Side-chain substitutions in a minibinder against a DUF3892 domain protein

This site posed a mixed chemical problem. A binder had to satisfy the backbone hydrogen-bonding groups of an exposed strand, cover a neighbouring patch of tryptophan and methionine, and fit against a loop containing glycines, acidic residues and prolines. The target was a DUF3892 domain-containing protein from Pseudomonadota, and the binder was a 94-residue minibinder. All structures and binding effects described here were computed, and none was measured.

Target sequence: MSDYQITAIRPDGNDTDRRIDAVQINGTLFPIDRVIGWIQSGEHRFWVLAQARSVWVMVGRHTQSGRYYLTTEGDGFPPNNLLNLPRV

Starting binder sequence: GISEEQKREVRRLIEELRKATIKVARELGLSEFTSRFVAGLFLALIGLEALKHEKGLLGDEQEPVLPNPVSDEQKEKLLKVYREALEELRKILQ

The predicted pose of the binder on its target:
């Protein structure tokens, strides 16, 4: 299992369920479905920097559409949002 | 909006959820990393639900997605903890 930093996002402004189309890892963009698959298999873990802290990237699901999306761990306040990362 | 008393009750619920989730995950034999990962996910989604209610946002209900190695039986037991917390949150925020 390897741990990788997500450093940027490609937003998907027309997809209100997911809001992010791809994420950047080591300079390469990956569709979020690949990242979701890696998290769910346990093959890789992903983290982002938020306020000088590393936070884990996680998976949620919209119950009506059944679609999966990326989010980050929380501490009981609104979770750190991948949407705060630089856009590419 | 929500009152200061409601905010205090939500903070208590969040701490109780964190503890209960970690306790149940450990009892199920999950690793320390997996236990904390699941708790972090549950807190993220409870926090989002509370924020949506505070802002008056209408939105699709969301659920946590538990990863492997969590088995289907383990997932159901953990999700029961989350669902009970979600129901309690809704009572606080009425």
């Amino acid at each position: 299992m390897s741990d990788y930093q997500i450093t940027a996002i490609r937003p998907d402004g027309n997809d209100t369920d997911r809001r992010i189309d791809a994420v950047q890892i080591n300079g390469t963009l990956f569709p979020i479905d690949r990242v979701i698959g890696w998290i769910q298999s346990g093959e890789h873990r992903f983290w982002v920097l938020a306020q000088a802290r590393s936070v884990w990237v996680m998976v949620g699901r919209h119950t009506q559409s059944g679609r999966y999306y990326l989010t980050t761990e929380g501490d009981g306040f609104p979770p750190n949002n991948l949407l705060n990362l630089p856009r590419v | 909006g929500i009152s200061e008393e409601q905010k205090r009750e939500v903070r208590r619920l969040i701490e109780e959820l964190r503890k209960a989730t970690i306790k149940v995950a450990r009892e199920l034999g999950l690793s320390e990393f997996t236990s904390r990962f699941v708790a972090g996910l549950f807190l993220a989604l409870i926090g989002l639900e509370a924020l949506k209610h505070e802002k008056g946002l209408l939105g699709d209900e969301q659920e946590p997605v538990l990863p492997n190695p969590v088995s289907d039986e383990q997932k159901e037991k953990l999700l029961k903890v989350y669902r009970e917390a979600l129901e309690e949150l809704r009572k606080i925020l009425q």

In the starting model, the binder's second helix lay across target Trp56 and Met58 and reached the target loop around Gly74 to Pro78. Binder residues 60 to 68 ran alongside target Val59 to Thr63, pairing backbone to backbone, and ended at target Gln40. Each variant was made from the best design so far and compared with it.

1. The first variant combined L43Y and N68R. Binder Leu43, in helix 2, rested against target Asp75, while binder Asn68, in a loop, hydrogen-bonded to the backbone of target Gln40. The variant's affinity was estimated to be lower than that of the starting design, and it was set aside. No reliable bound arrangement emerged. A larger ring at 43 or the loss of asparagine's short amide at 68 could have been responsible, but this pair could not separate them.

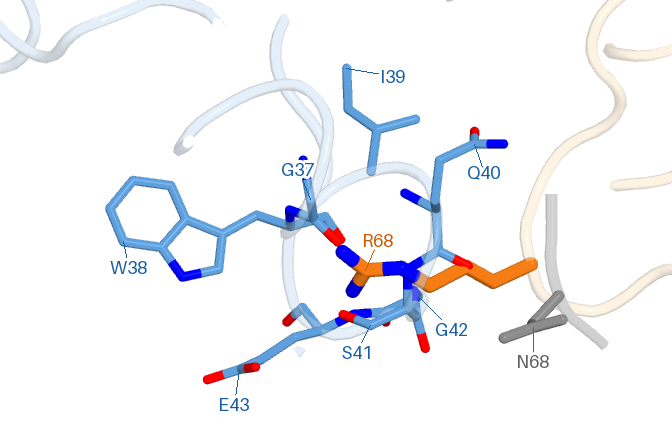
N68R laid onto the earlier design's pose, with the old side chain in gray, the new one in orange and target residues, including Ile39, Gln40 and Ser41, in blue. Dashes in these pictures mark polar contacts in a single prediction; the discussion ignores those that don't recur across predictions.

2. F33M and F37W both changed helix 2, where binder Phe33 lay against target Arg45 and Trp56, and binder Phe37 against target Trp56 and Met58. Once they were made, the predicted interaction was undermined, so neither was kept. The binder's position became uncertain. Phenylalanine offers a flat face to tryptophan and methionine, and a flexible chain at 33 or a wider ring at 37 may have spoiled that fit.

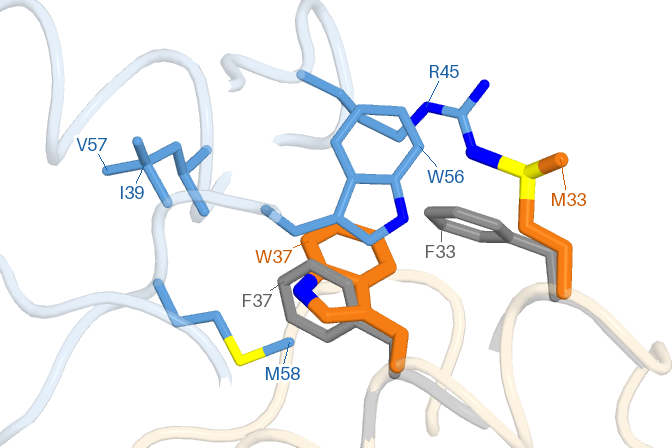
F33M and F37W beside target Arg45, Trp56 and Met58.

3. E63N altered the binder's short strand. Glu63 paired its backbone with target Arg61, formed a salt bridge with that arginine and also touched target Thr63. The model indicated impaired binding, and glutamate stayed. The new contacts could not be assigned with confidence. Asparagine is shorter, neutral and less suited to strands, so it probably gave up the salt bridge and may have loosened the backbone pairing too.

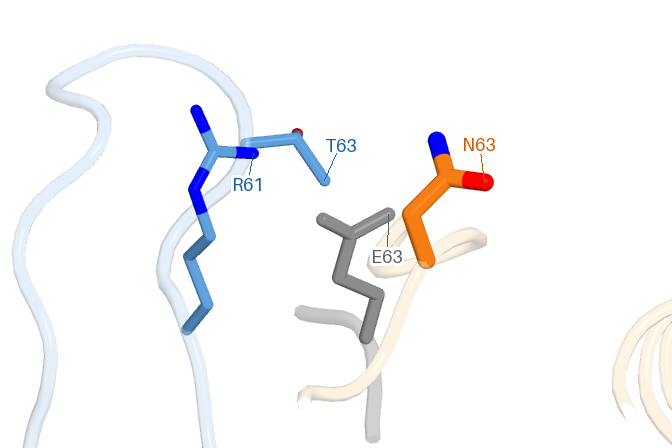
E63N laid onto the earlier design's pose, with target Arg61 and Thr63.

4. G40K put a long, positive side chain on helix 2, where binder Gly40 made a backbone hydrogen bond with target Gly74. The variant's estimated affinity was lower than that of the starting design, and it was dropped. It had no well-defined placement on the target. Although the nearby target loop was acidic, the helix approached it closely, and there may have been too little room for lysine.

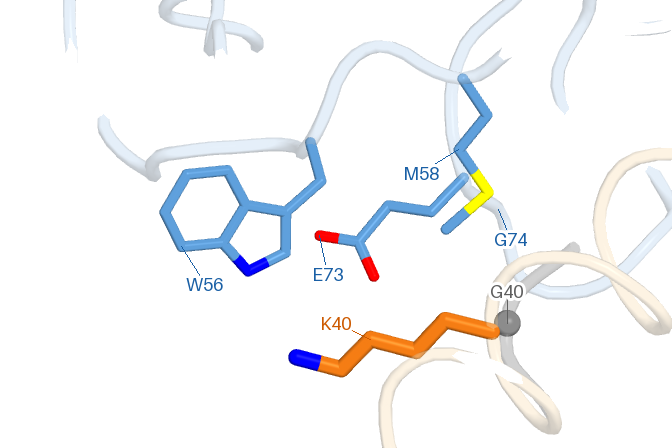
G40K with target Trp56, Met58, Glu73 and Gly74.

5. L43F changed only binder Leu43, the residue lying against target Asp75. With this substitution, the modelled interaction was weakened, leaving the starting design in place. The complex was again too uncertain to inspect. Together with the earlier tyrosine variant, this suggested that a rigid aromatic ring fitted poorly against this part of the target loop.

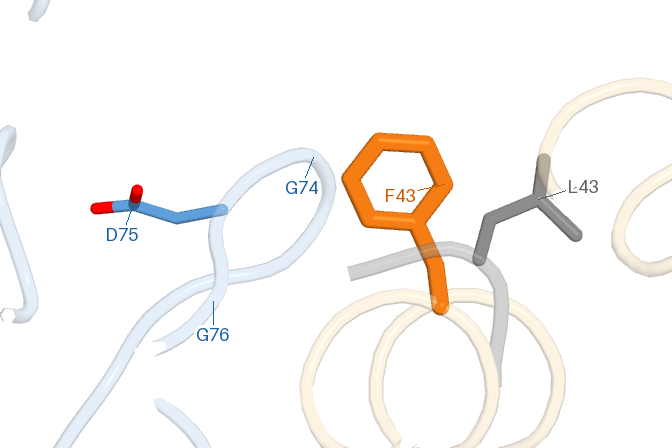
L43F next to target Gly74, Asp75 and Gly76.

6. L51Y lay farther along helix 2, where binder Leu51 contacted target Pro78. The prediction was improved binding, and this became the best design so far. Tyr51 made no consistent target contact in this model, and the backbone hydrogen bond between binder Gly40 and target Gly74 disappeared. Aromatic rings often sit well against proline, but the contacts at this stage did not explain the gain.

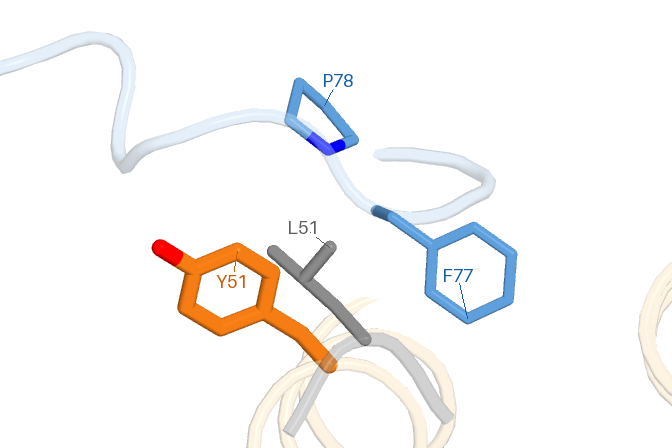
L51Y with target Phe77 and Pro78.

7. F33R and L41G were made together on the Tyr51 design. In helix 2, binder Phe33 covered target Arg45 and Trp56, and binder Leu41 touched target Met58. Affinity was estimated to be far lower than that of the best design so far, and both were discarded. No dependable binding mode was found. Arginine would bring a positive charge toward target Arg45, while glycine would remove nonpolar contact and could destabilize the helix. Either or both may have caused the loss.

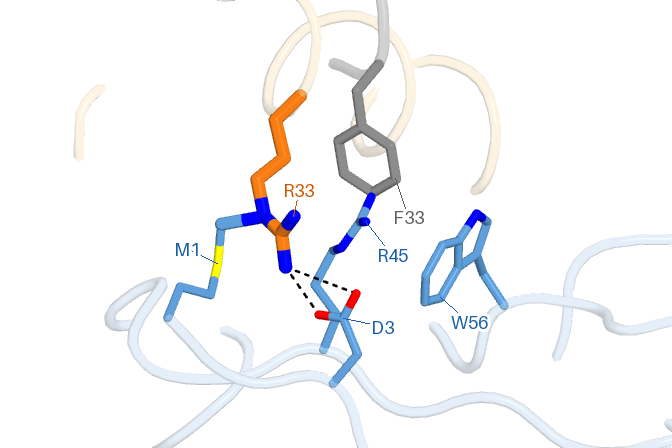
F33R near target Met1, Asp3, Arg45 and Trp56.

8. I14R changed helix 1, where binder Ile14 now only grazed target Gly76. Once it was made, the predicted interaction was strengthened, and Arg14 was carried forward with Tyr51. The arginine brushed target Gly74, Asp75 and Gly76. A long, positive side chain plausibly suited a loop with acidic groups and exposed carbonyls, although such light contacts left that explanation tentative.

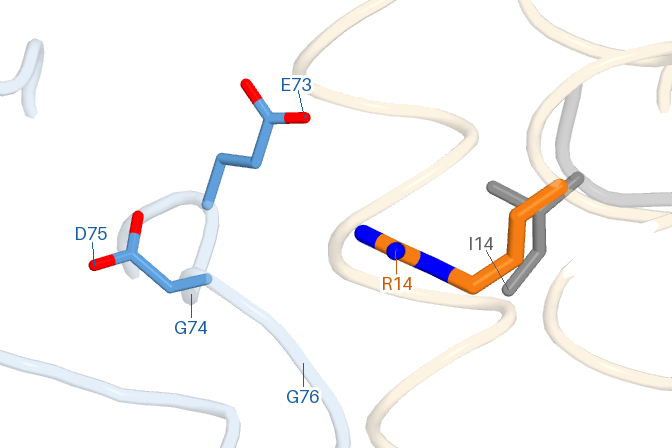
I14R beside target Glu73, Gly74, Asp75 and Gly76.

9. D60E lengthened an acidic side chain in the loop before the binder's strand, where Asp60 sat against target His62 and Gln64. The model reported essentially unaltered binding, so aspartate was retained. Glu60 kept those contacts, reached target Ser65, and hydrogen-bonded to the serine side chain and to the backbone of target Gln64 and Ser65. Hydrogen bonds at a protein surface compete with water, which may be why they brought no clear benefit.

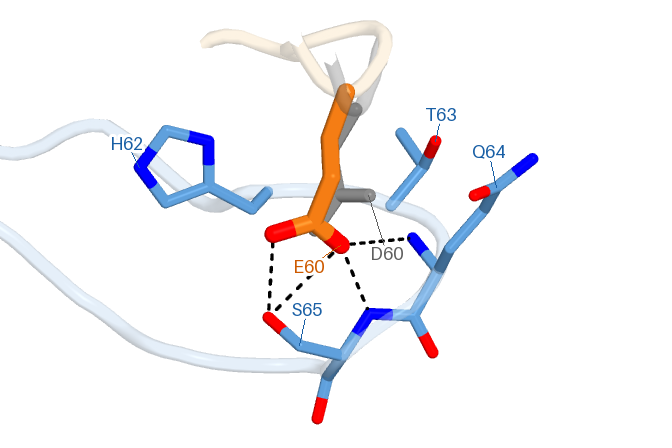
D60E with target His62, Gln64 and Ser65.

10. D60Q replaced the same binder aspartate, still against target His62 and Gln64, with a neutral amide. This variant's affinity was estimated to be far below that of the best design so far, and it was rejected. Yet Gln60 kept that packing and hydrogen-bonded to target Asp17, Ser65 and the backbone of Gln64 and Ser65, while binder Gln62 gained a hydrogen bond to target His62. These contacts did not account for the drop. Since glutamate was tolerated, the negative charge may have mattered, despite the proximity of target Asp17.

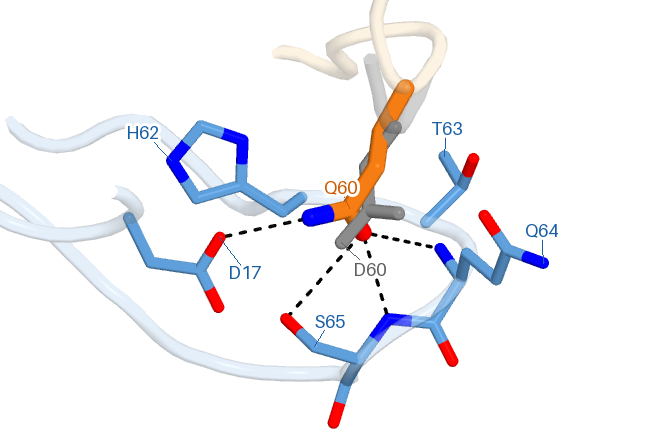
D60Q with target Asp17, His62, Gln64 and Ser65.

11. V65T exchanged a methyl group for a hydroxyl just past the binder's strand. Val65 paired its backbone with target Val59 and nestled among target Val59, Gly60, Arg61 and Tyr68. With threonine there, the computed interaction was severely undermined, and valine stayed. The variant could not be placed reliably. Because the two side chains have nearly the same shape, the likely cost was burying a polar group in a spot suited to hydrocarbon.

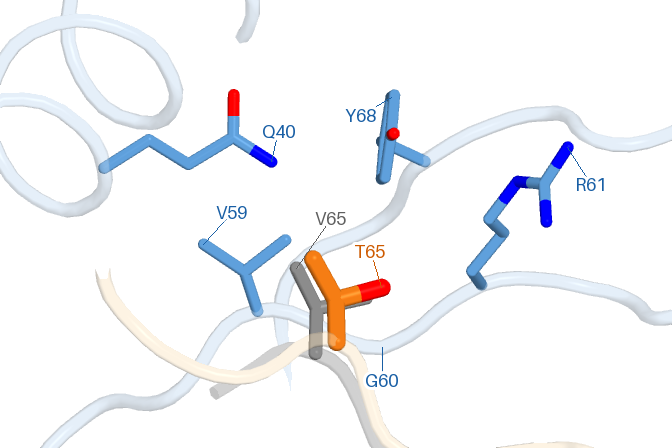
V65T among target Val59, Gly60, Arg61 and Tyr68.

12. G40S and L43V altered neighbouring turns of helix 2. By now binder Gly40 had only glancing contact with target Met58 and Glu73, and binder Leu43 with target Glu73. The model predicted improved binding, and both substitutions joined Arg14 and Tyr51. Ser40 hydrogen-bonded to target Glu73, and Val43 settled against the same residue. Binder Gln62 also traded its packing against target His62 for a hydrogen bond. A small donor and a shorter nonpolar neighbour appeared to accommodate the glutamate well, but neither was tested alone.

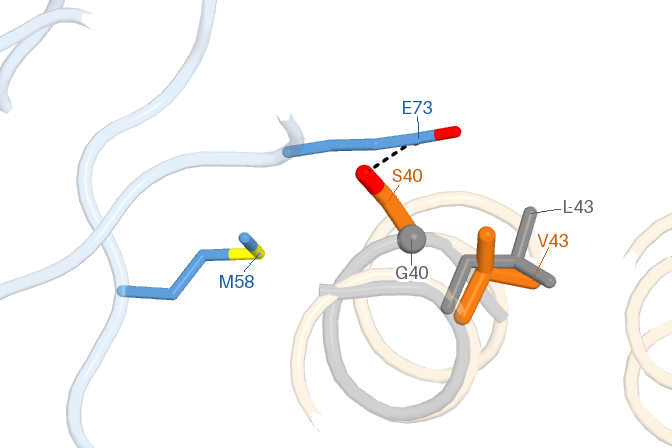
G40S and L43V with target Met58 and Glu73.

13. P69V changed a binder loop residue, Pro69, that had no persistent contact with the target. The variant's affinity was estimated to be higher than that of the best design so far, and Val69 was kept. Valine made no persistent contact either, so the interface offered no direct explanation. Removing proline's backbone restraint might have helped the adjacent binder Asn68 sit against target Gln40.

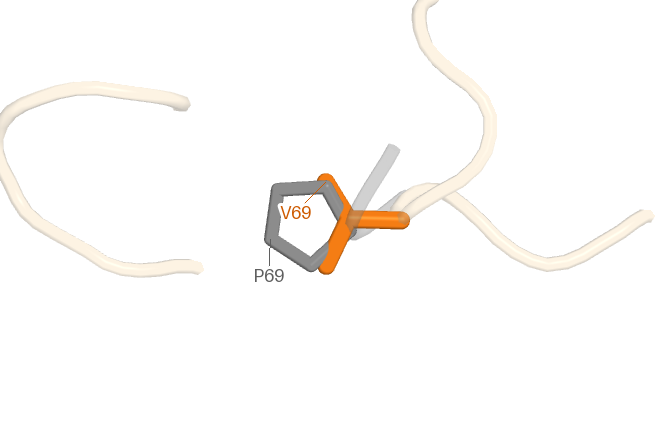
P69V, with no target residue close enough to be drawn.

14. L45F enlarged binder Leu45, a helix 2 residue that lightly touched target Tyr69 and Thr71. Once it was made, the predicted interaction stayed about as it was in the best design so far, and the substitution was not adopted. Phe45 lay against target Gly60 and Thr71. Binder Asp60 gained a hydrogen bond to target His62, binder Glu61 gained contact with target Thr63, and binder Gln62 went from hydrogen bonding with His62 to packing against it. The added contact may have been offset by the cost of fitting the ring.

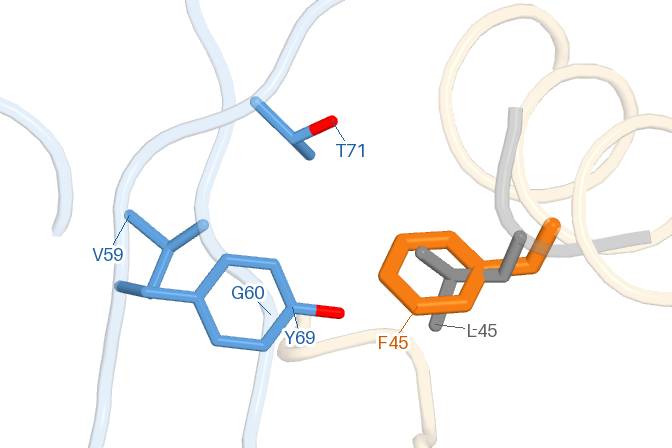
L45F near target Gly60, Tyr69 and Thr71.

15. L45W placed a still larger ring at binder Leu45, beside target Tyr69 and Thr71. The model indicated impaired binding, so leucine remained. Like phenylalanine, Trp45 contacted target Gly60 and Thr71, and binder Gln62 again exchanged its hydrogen bond to target His62 for packing. The extra bulk found no additional partners, suggesting that this space could tolerate phenylalanine but was strained by tryptophan.

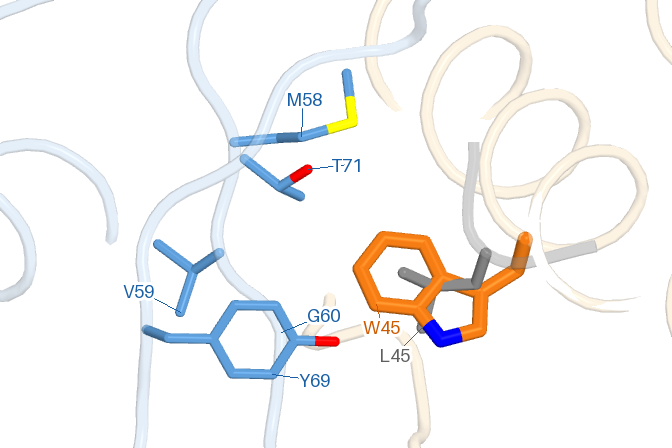
L45W near target Met58, Gly60, Tyr69 and Thr71.

16. E54R reversed the charge of binder Glu54, a helix 2 residue that skimmed target Phe77. The variant's estimated affinity was close to that of the best design so far, and glutamate was retained. Arg54 touched target Phe77 just as lightly, so the position was probably too peripheral for its charge to matter much.

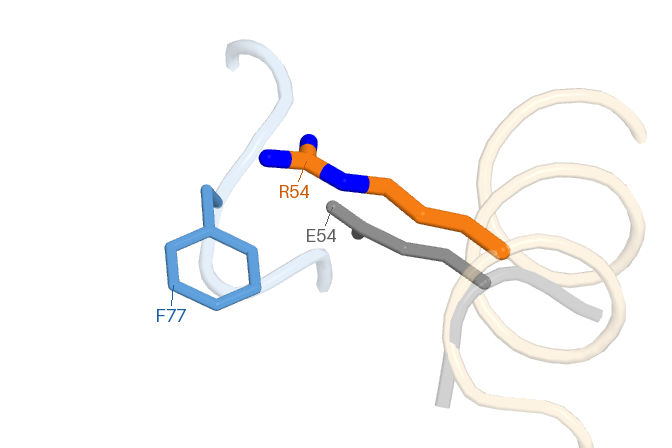
E54R beside target Phe77.

The best design overall was variant 13, which carried I14R, G40S, L43V, L51Y and P69V. Its predicted binding was far better than that of the starting design, and its interface was modelled with confidence.

Final binder sequence: GISEEQKREVRRLREELRKATIKVARELGLSEFTSRFVASLFVALIGLEAYKHEKGLLGDEQEPVLPNVVSDEQKEKLLKVYREALEELRKILQ

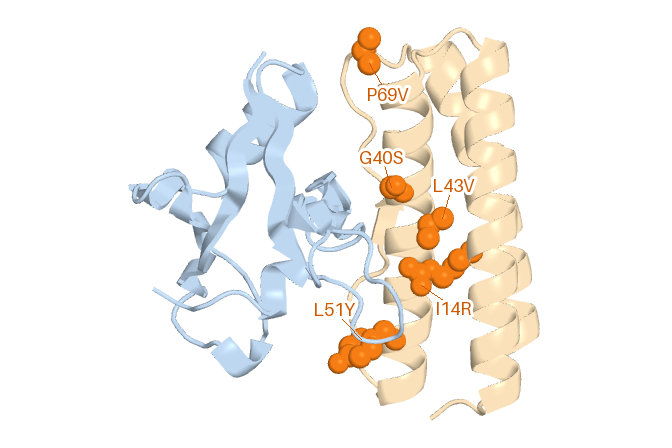
The whole final complex, with the target in pale blue, the binder in pale orange and the side chains that differ from the start as orange spheres.

In this final model, binder Tyr51 lay against target Phe77, Pro78 and Pro79, contacts that were not evident when it was introduced. Binder Ile2, Lys7, Val10 and Ala50 also gathered around target Phe77. Binder Arg14 hydrogen-bonded to the backbone of target Gly74, and binder Arg18 formed a salt bridge with target Glu73.

Overall, the predictions favored a binder that paired its backbone with target Val59 to Thr63, with an acidic residue at binder position 60, Glu63 facing target Arg61, and a nonpolar Val65. They favored keeping binder Phe33, Phe37 and Leu41 over target Trp56 and Met58, although these were only changed in pairs. Along the target's acidic loop, they preferred binder Arg14 and the compact combination of Ser40 and Val43, with Tyr51 by the target's prolines. Away from direct contact, they preferred valine to proline at binder position 69. The binder changes they argued against were lysine at 40, aromatic rings at 43, tryptophan at 45, neutral amides in place of the acids at 60 and 63, and a hydroxyl at 65.